# Antibody Fv design against the TsaE surface

The target is tRNA threonylcarbamoyladenosine biosynthesis protein TsaE from Bacillota: MIVETWRPEETYELGKKMGEGAEPGQIVCLNGDLGVGKTVFTQGFAAGLGIIEPVNSPTFTIIQQYEEGRLPLYHFDVYRIGDVSEMEEIGYEDCFFGEGVCLIEWPGLIEEILPEQVTEVIIEKDLEKGVDYRRIQVEERG

The starting Fv has these chains: VH: EVQLQQSGPELVQPGASVKISCKTSGYSFTFSEMHWVKQSHGKSLEWIGGIYPFNDETSYKQSFKDKATLTVDKSSSTAYMELNSLTSEDSAVYYCATILDLYWGQGTLVTVSA VL: DILLTQSPAILSVSPGERVSFSCRASQSVRRNLHWFQQRINGSPRLLIEYATKRISGIPSRFSGSGSGTDFTLTINSVESEDIADYYCQQQDIHTYTFGSGTKLEIK

The two are predicted to dock like this:
Amino acid sequence: MIVETWRPEETYELGKKMGEGAEPGQIVCLNGDLGVGKTVFTQGFAAGLGIIEPVNSPTFTIIQQYEEGRLPLYHFDVYRIGDVSEMEEIGYEDCFFGEGVCLIEWPGLIEEILPEQVTEVIIEKDLEKGVDYRRIQVEERG
Amino acid sequence: EVQLQQSGPELVQPGASVKISCKTSGYSFTFSEMHWVKQSHGKSLEWIGGIYPFNDETSYKQSFKDKATLTVDKSSSTAYMELNSLTSEDSAVYYCATILDLYWGQGTLVTVSA
Amino acid sequence: DILLTQSPAILSVSPGERVSFSCRASQSVRRNLHWFQQRINGSPRLLIEYATKRISGIPSRFSGSGSGTDFTLTINSVESEDIADYYCQQQDIHTYTFGSGTKLEIK
């Protein structure tokens, strides 16, 4: 599925629709450069789950957990890990194979521990179409 | 067109405070971080901090944490930076920038006179 | 904090020459390294994002290379309008660092 968004509010609403439809055990992989809109999508997704508290990227802490919504949300940002073994120290397996929803930024850095079944979200900008334009690909893998 | 229009030059006394504005247009203000950058005469650029208008989340370089306060007014698409307890070392040009520093304001000169 | 070291502090070249600007990070920033130009009395202008991606509207004579800790900005054939200061910048979430800058002078 390819969705074009022309304003960040549309990217937020796409995230919200996906969060409203999220299923227990779902793993969502967010791909895109810094500032492309992963945070906007994530905030929408969390709102779709019913999470009201502020949602920020957990780059320095690697993981942040939200229990407020209809499903637990495990938000990963693995940008700063040096080695996949660091994921073991945070107990990633309980999140990936549990009943909550995982939302993973920079998933390529931990490809070898990702389950076969994931939802891939790829967000790209195109400045020729405008500073707020995004092309978003949503695909099931596995 | 994306535009960032900063308030005019400030001449202030030591110990005073100053509040600089950055009025924006042409993009989604709410979902774009606003950054503030200091440049002393003849010196490099120094990141002060940033604010995310959607939720008012701020981040500051440690050396500016007690010096600068960042705020926004979403209804007017305007960002503000307040500098307190001014000294001569605070004399500089201050820039606002957004969309990962793709677009910059024209700069605001702050001069702290002895 | 990540330290960005630029060298040399000053480059002095003739029009038409190739020039390269060096930026070294104190730790890997992967490809999250960006290049800015600042002409006298001007605001900074983004030239290259993510080490190699030229911003729309930037002349093709500008190019970037590198990853990890060592990065290079190159101007293939310097023009008089390229007289400016050049800065590298790393953009981490909520923490940004600029290099010390390199001044380009044209003889």

The heavy chain faces helical residues P8, E9, V40 and Q43 and the stretch from L127 to D132. The light chain meets loops bearing D33, L34, T59, Y79 and R80. H: and L: mark the binder's heavy and light chains, each numbered sequentially; unprefixed residues are the target's. All structures and binding effects here are computed, not measured.

## The P8 patch and the central loops

H:F31→Y, L:K53→R and L:I93→P: a much better binder by prediction, and this mutant becomes the current lead. H:Y31 keeps P8, E9 and V40 but leaves Y12, while L:R53 preserves the salt bridge to D33. L:P93 extends its packing from T59 to L34 and Y79, and L:D92 gains a hydrogen bond to Y79. Proline may steady CDR-L3 against these loops, though no mutation is tested alone.

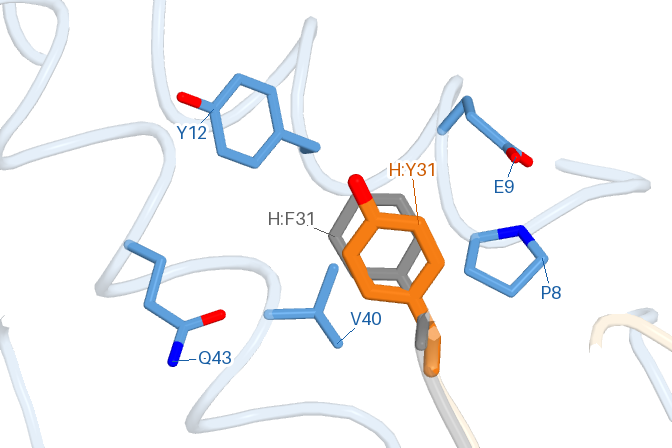
H:F31→Y beside P8, E9, Y12, V40 and Q43, with the old side chain gray, the new one orange and target residues blue. Only one of the repeated predictions is pictured each time, with dashes for its possible hydrogen bonds; some don't hold up in repeat predictions, and the text doesn't count them.

The mutant carrying H:F54→L and H:E57→Q is predicted to bind less tightly than the current lead, and is dropped. H:F54 rests against Q43, which leucine only grazes, and the L:D92 bond to Y79 goes. H:Q57 sits closer to N56, but that apparently cannot make up for losing the aromatic ring.

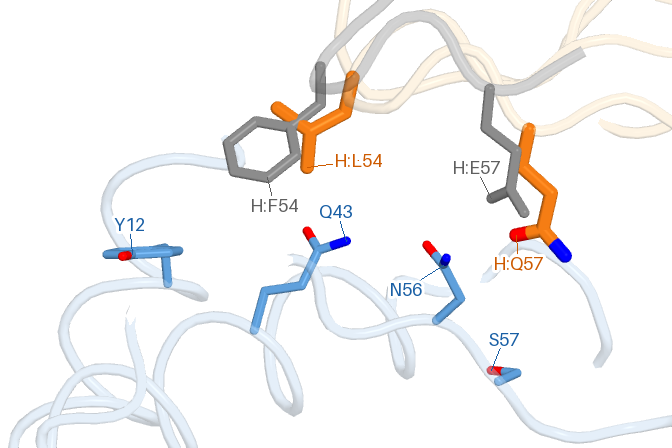
H:F54→L and H:E57→Q with Y12, Q43, N56 and S57.

With H:Y31→G and H:Y103→S, the model suggests far poorer binding, so the lead stands. Glycine retains little of the packing on P8, E9 and V40, and serine gives up V131. The pose shifts, and H:I99 also leaves V131. The rings probably help seat the heavy chain, although their contributions cannot be separated.

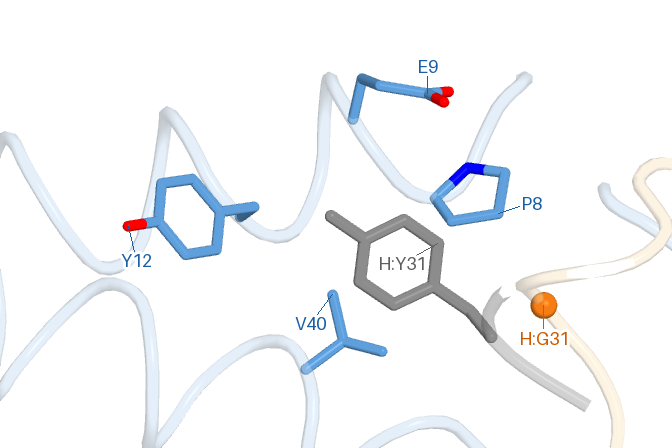
H:Y31→G with P8, E9, Y12 and V40.

For H:Y27→F, H:N55→S and L:P93→Y, predicted binding worsens sharply, and none is kept. In the lead, H:Y27 brushes V131 and D132, H:N55 hydrogen-bonds to N56, and L:P93 nestles against L34, T59 and Y79. The mutant cannot be placed reliably, so crowding by tyrosine at the proline's site is only a conjecture.

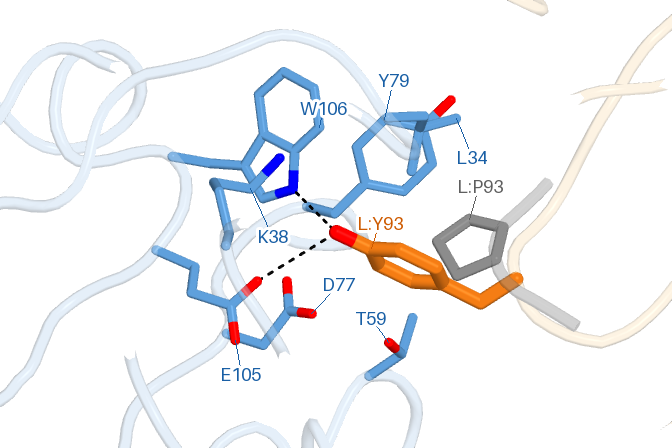
L:P93→Y amid L34, K38, T59, D77, Y79, E105 and W106.

## The D33 loop and its neighbors

With L:R53→K and L:T95→Y, computed binding is weaker, and the lead is unchanged. L:95 makes no lasting contact as either residue, while L:K53 loses the salt bridge to D33. Lysine makes that bridge in the starting design, so it can reach; arginine's broader charged group may simply hold it more dependably.

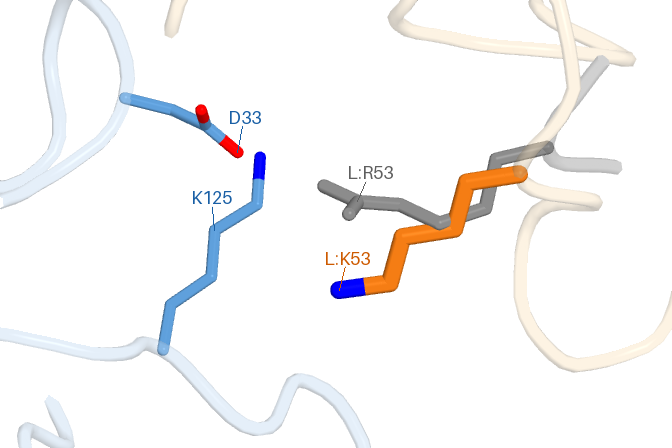
L:R53→K with D33 and K125.

Next come H:T58→I, H:L100→V and L:N32→D. They improve predicted binding, and this mutant becomes the lead. L:D32 keeps the hydrogen bond to Y79 and now packs against it too; a carboxylate is a good partner for a tyrosine hydroxyl. The shorter H:V100 keeps L34 but releases G35, and H:58 stays clear of the target. Elsewhere, H:S28 adds a hydrogen bond to D132 and L:H94 meets F60, while the L:D92 bond to Y79 proves dispensable. No single mutation can take the credit.

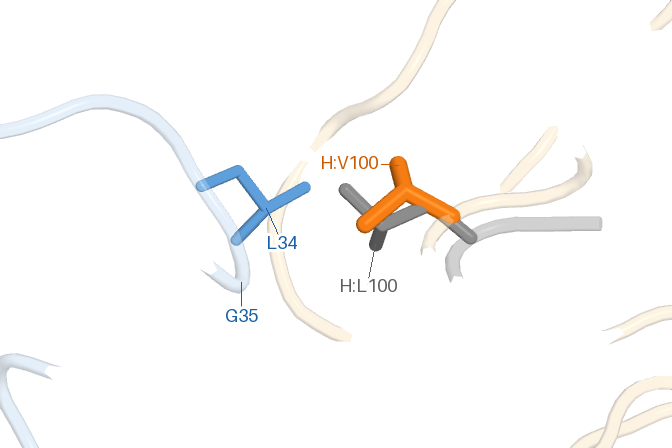
H:L100→V with L34 and G35.

H:Y27→H and L:E49→D: a worse binder in the model, and not retained. H:27 skims V131 and D132 either way. L:E49 forms a salt bridge with K125, despite lying near the like-charged D33. Aspartate, one carbon shorter, hardly reaches K125, which suggests that length matters as well as charge.

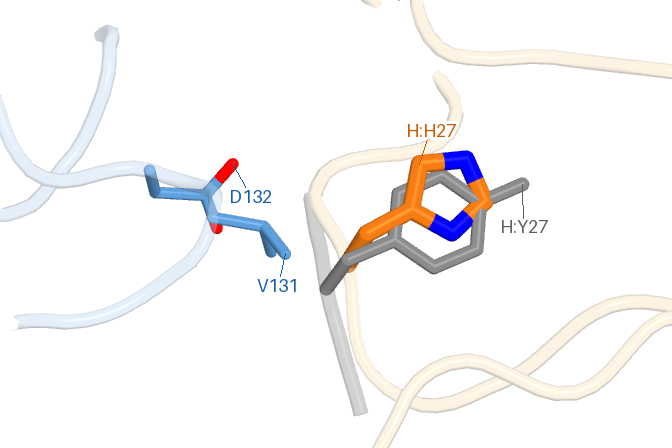
H:Y27→H with V131 and D132.

## The V40 helix and the D132 edge

The H:M34→S and H:Y52→N mutant is expected to bind more tightly, and takes over as lead. Neither new residue holds a target contact, and the outgoing H:Y52 only grazes V40 and Q43. However, H:F54 now spreads onto T39 and V40, while L:R30 loses its bond to the I81 backbone. The smaller side chains may let CDR-H2 settle against the helix, an indirect effect at most.

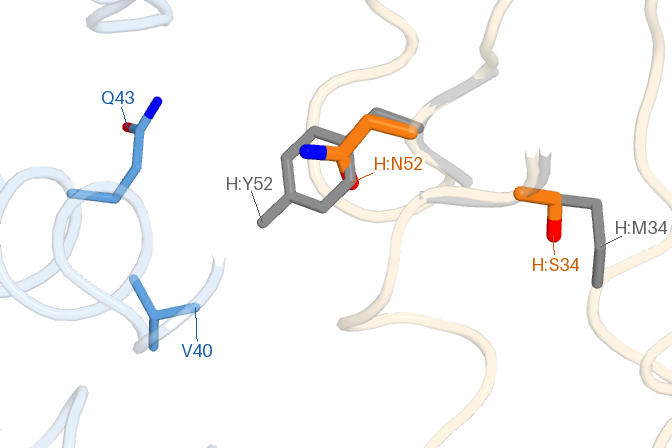
H:Y52→N and H:M34→S with V40 and Q43.

With H:S28→R, L:R30→Y and L:Q91→Y, the binder is predicted to fare far worse, and the lead stays. H:S28 ordinarily lies against P8 and bonds to D132 through both backbone and side chain. L:R30 packs against L109, and both it and L:Q91 hydrogen-bond with Y79. All these contacts are put at risk, and no dependable pose emerges to show which matters.

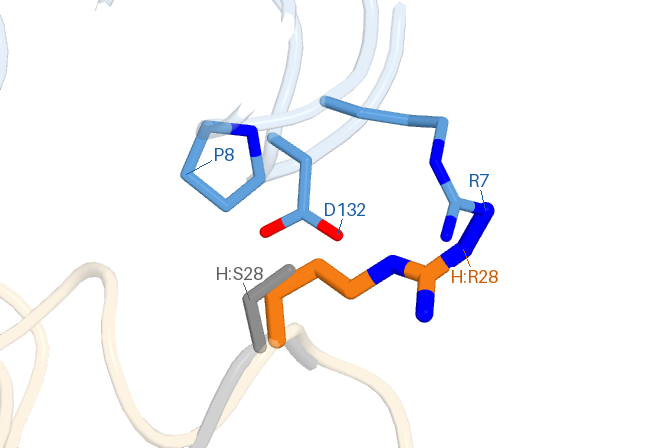
H:S28→R with R7, P8 and D132.

For H:S28→R with H:N55→G and H:L102→I, modelled binding falls steeply, so these too are discarded. Glycine lacks the amide that bonds to N56, and isoleucine reshapes the side chain lying on L127. The mutant's placement is too uncertain to read new contacts from.

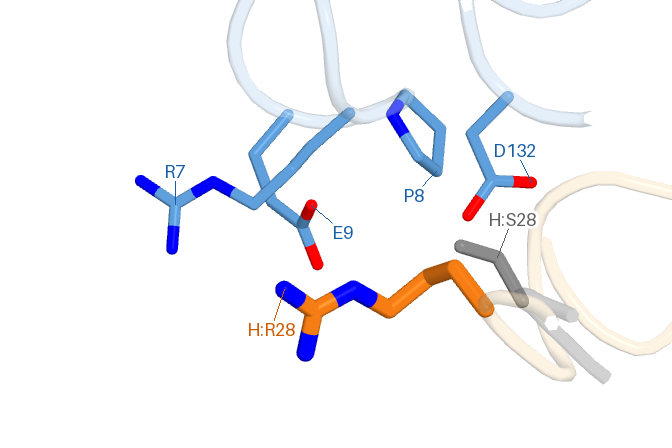
H:S28→R with R7, P8, E9 and D132.

With H:S28→R, H:N55→F and L:Y96→W, predicted binding is much weaker than for the lead, which remains. Phenylalanine cannot replace the hydrogen bond to N56, and tryptophan enlarges the ring that meets L34. Again the pose is unresolved. Arginine at H:28 is common to all three of these mutants and may be too bulky beside P8, but it never appears alone.

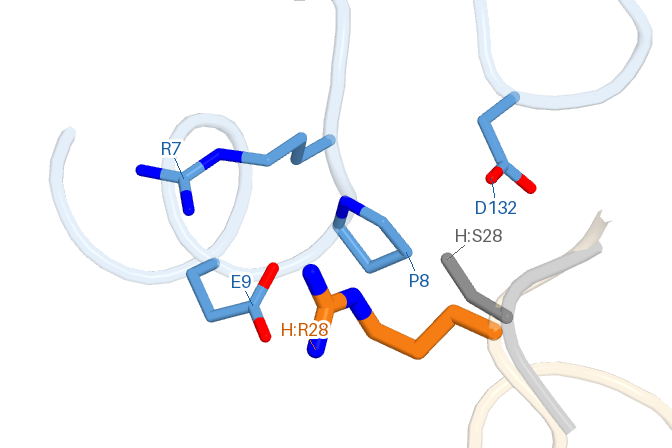
H:S28→R with R7, P8, E9 and D132, the mutant overlaid on the earlier design's pose.

## The Y79 loop and the rim

Consider H:F54→Y, L:R30→D and L:R53→T. They badly hurt computed binding and are not adopted. L:D30 abandons the Y79 backbone and L109, and L:T53 loses D33. Neither short side chain can supply arginine's reach or positive charge, a likely cause of the decline. H:Y54 keeps V40 and Q43 but not T39, and H:Y31 slips off E9.

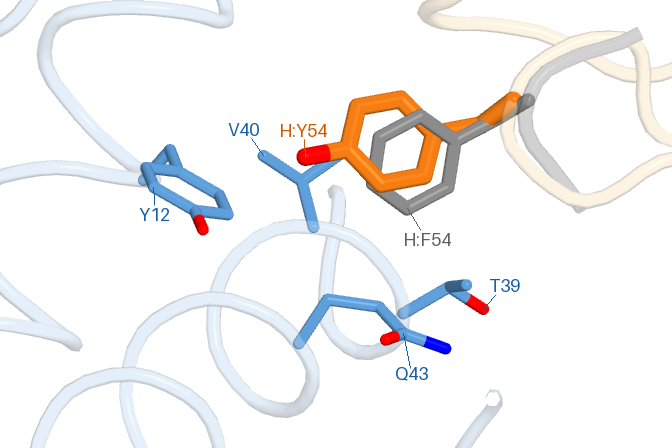
H:F54→Y with Y12, T39, V40 and Q43.

L:E49→W, L:P93→I and L:H94→T: a far worse binder by prediction, leaving the lead in place. These remove the charge paired with K125, the proline against L34, T59 and Y79, and the histidine that bonds to T59 and packs against F60. No trustworthy pose results. Isoleucine is accommodated at L:93 in the starting design, so it is unlikely to be the whole explanation.

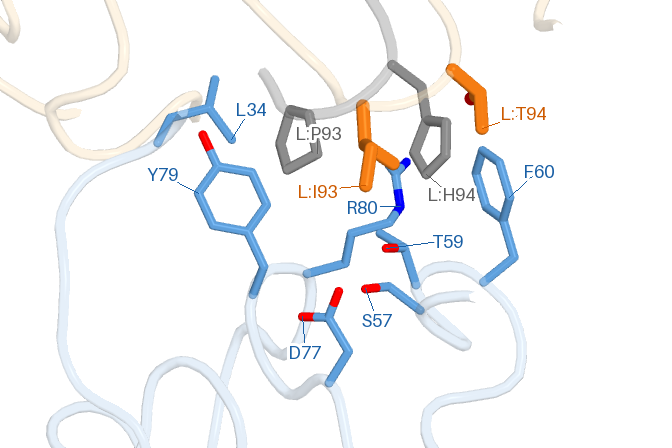
L:P93→I and L:H94→T with L34, S57, T59, F60, D77, Y79 and R80.

The L:Q91→I and L:D92→Q mutant is predicted to bind about as tightly as the lead, and does not replace it. The L:91 backbone bond to Y79 and the L:92 salt bridge to R80 disappear, as does the hold of L:H94 on T59. In exchange, L:Q92 packs against Y79 and H:S28 bonds to R7. Either these gains compensate or the lost contacts contribute little.

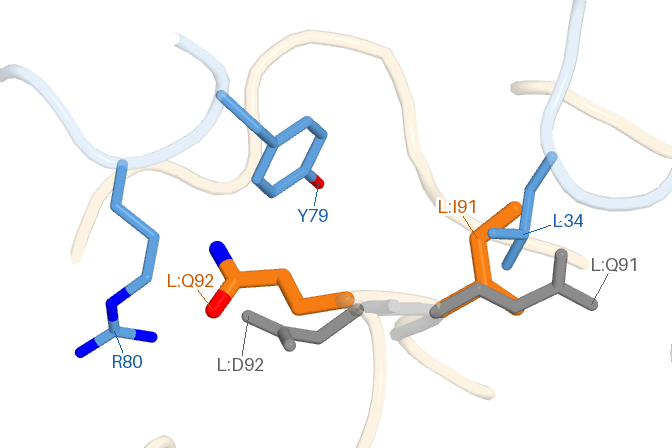
L:D92→Q and L:Q91→I with L34, Y79 and R80.

With H:N55→S, H:I99→M and L:Y50→T, the model points to poorer binding, and the lead is retained. H:M99 still covers V131, and H:F54 picks up Y12. But serine loses the bond to N56, and threonine gives up tyrosine's packing on D33 and its bond to the L34 backbone. Both replacements are probably too short.

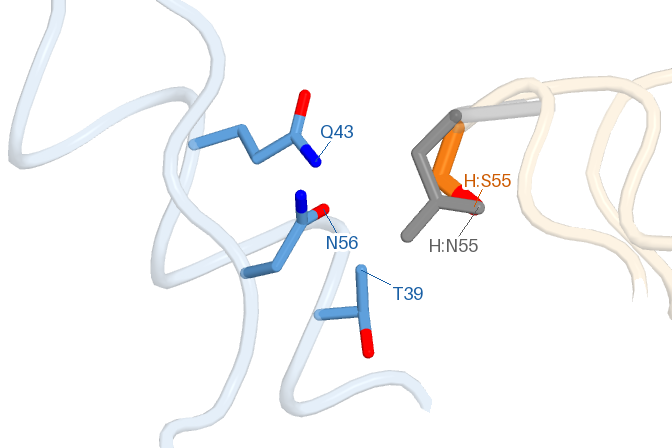
H:N55→S with T39, Q43 and N56.

For H:E57→G and L:S56→I, predicted binding holds about level, and neither is carried forward. Glycine sheds only a faint contact with N56. Isoleucine packs against L127 and E128, where serine merely brushes E128, yet this added contact at the rim brings no evident net benefit.

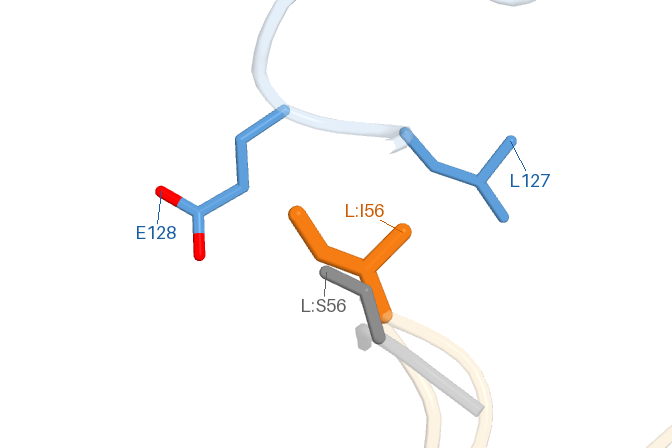
L:S56→I with L127 and E128.

## What the target asks of a binder

The best design is the lead reached with H:M34→S and H:Y52→N. It also carries H:F31→Y, H:T58→I, H:L100→V, L:N32→D, L:K53→R and L:I93→P. It has a confidently modelled interface and is predicted to bind far better than the starting Fv.

Its sequence is: VH: EVQLQQSGPELVQPGASVKISCKTSGYSFTYSESHWVKQSHGKSLEWIGGINPFNDEISYKQSFKDKATLTVDKSSSTAYMELNSLTSEDSAVYYCATIVDLYWGQGTLVTVSA VL: DILLTQSPAILSVSPGERVSFSCRASQSVRRDLHWFQQRINGSPRLLIEYATRRISGIPSRFSGSGSGTDFTLTINSVESEDIADYYCQQQDPHTYTFGSGTKLEIK

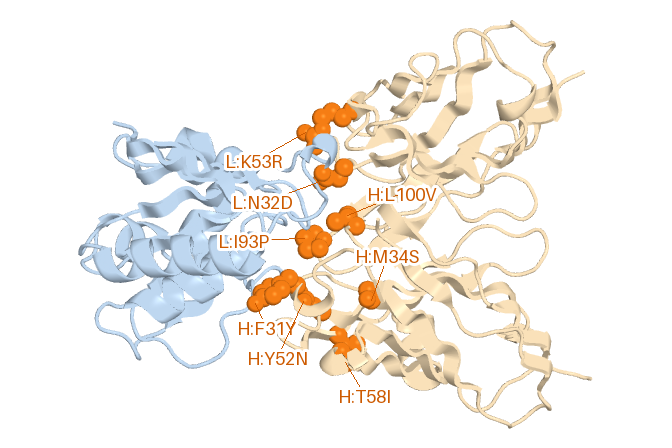
The whole final complex, with the target pale blue, the binder pale orange and side chains differing from the start as orange spheres.

The evidence comes from grouped mutations, so individual preferences remain inferences. On the heavy chain, the predictions favor aromatic rings at H:31 against P8, E9 and V40, at H:54 along T39, V40 and Q43, and at H:103 on V131. They favor a small serine at H:28 beside D132, asparagine at H:55 for N56, and smaller residues at H:34 and H:52.

On the light chain, they favor long charged side chains: L:R53 for D33, L:E49 for K125 and L:R30 for the Y79 backbone and L109. Around L34, T59 and Y79, the preferred set is compact L:P93, hydrogen-bonding L:D32, L:Y50 and L:H94, and nonpolar H:V100. H:57, L:56, L:91 and L:92 look more permissive.

The predictions argue against stripping the contacting rings, shortening the charged side chains, replacing H:N55, or putting bulky residues at H:28 or L:93.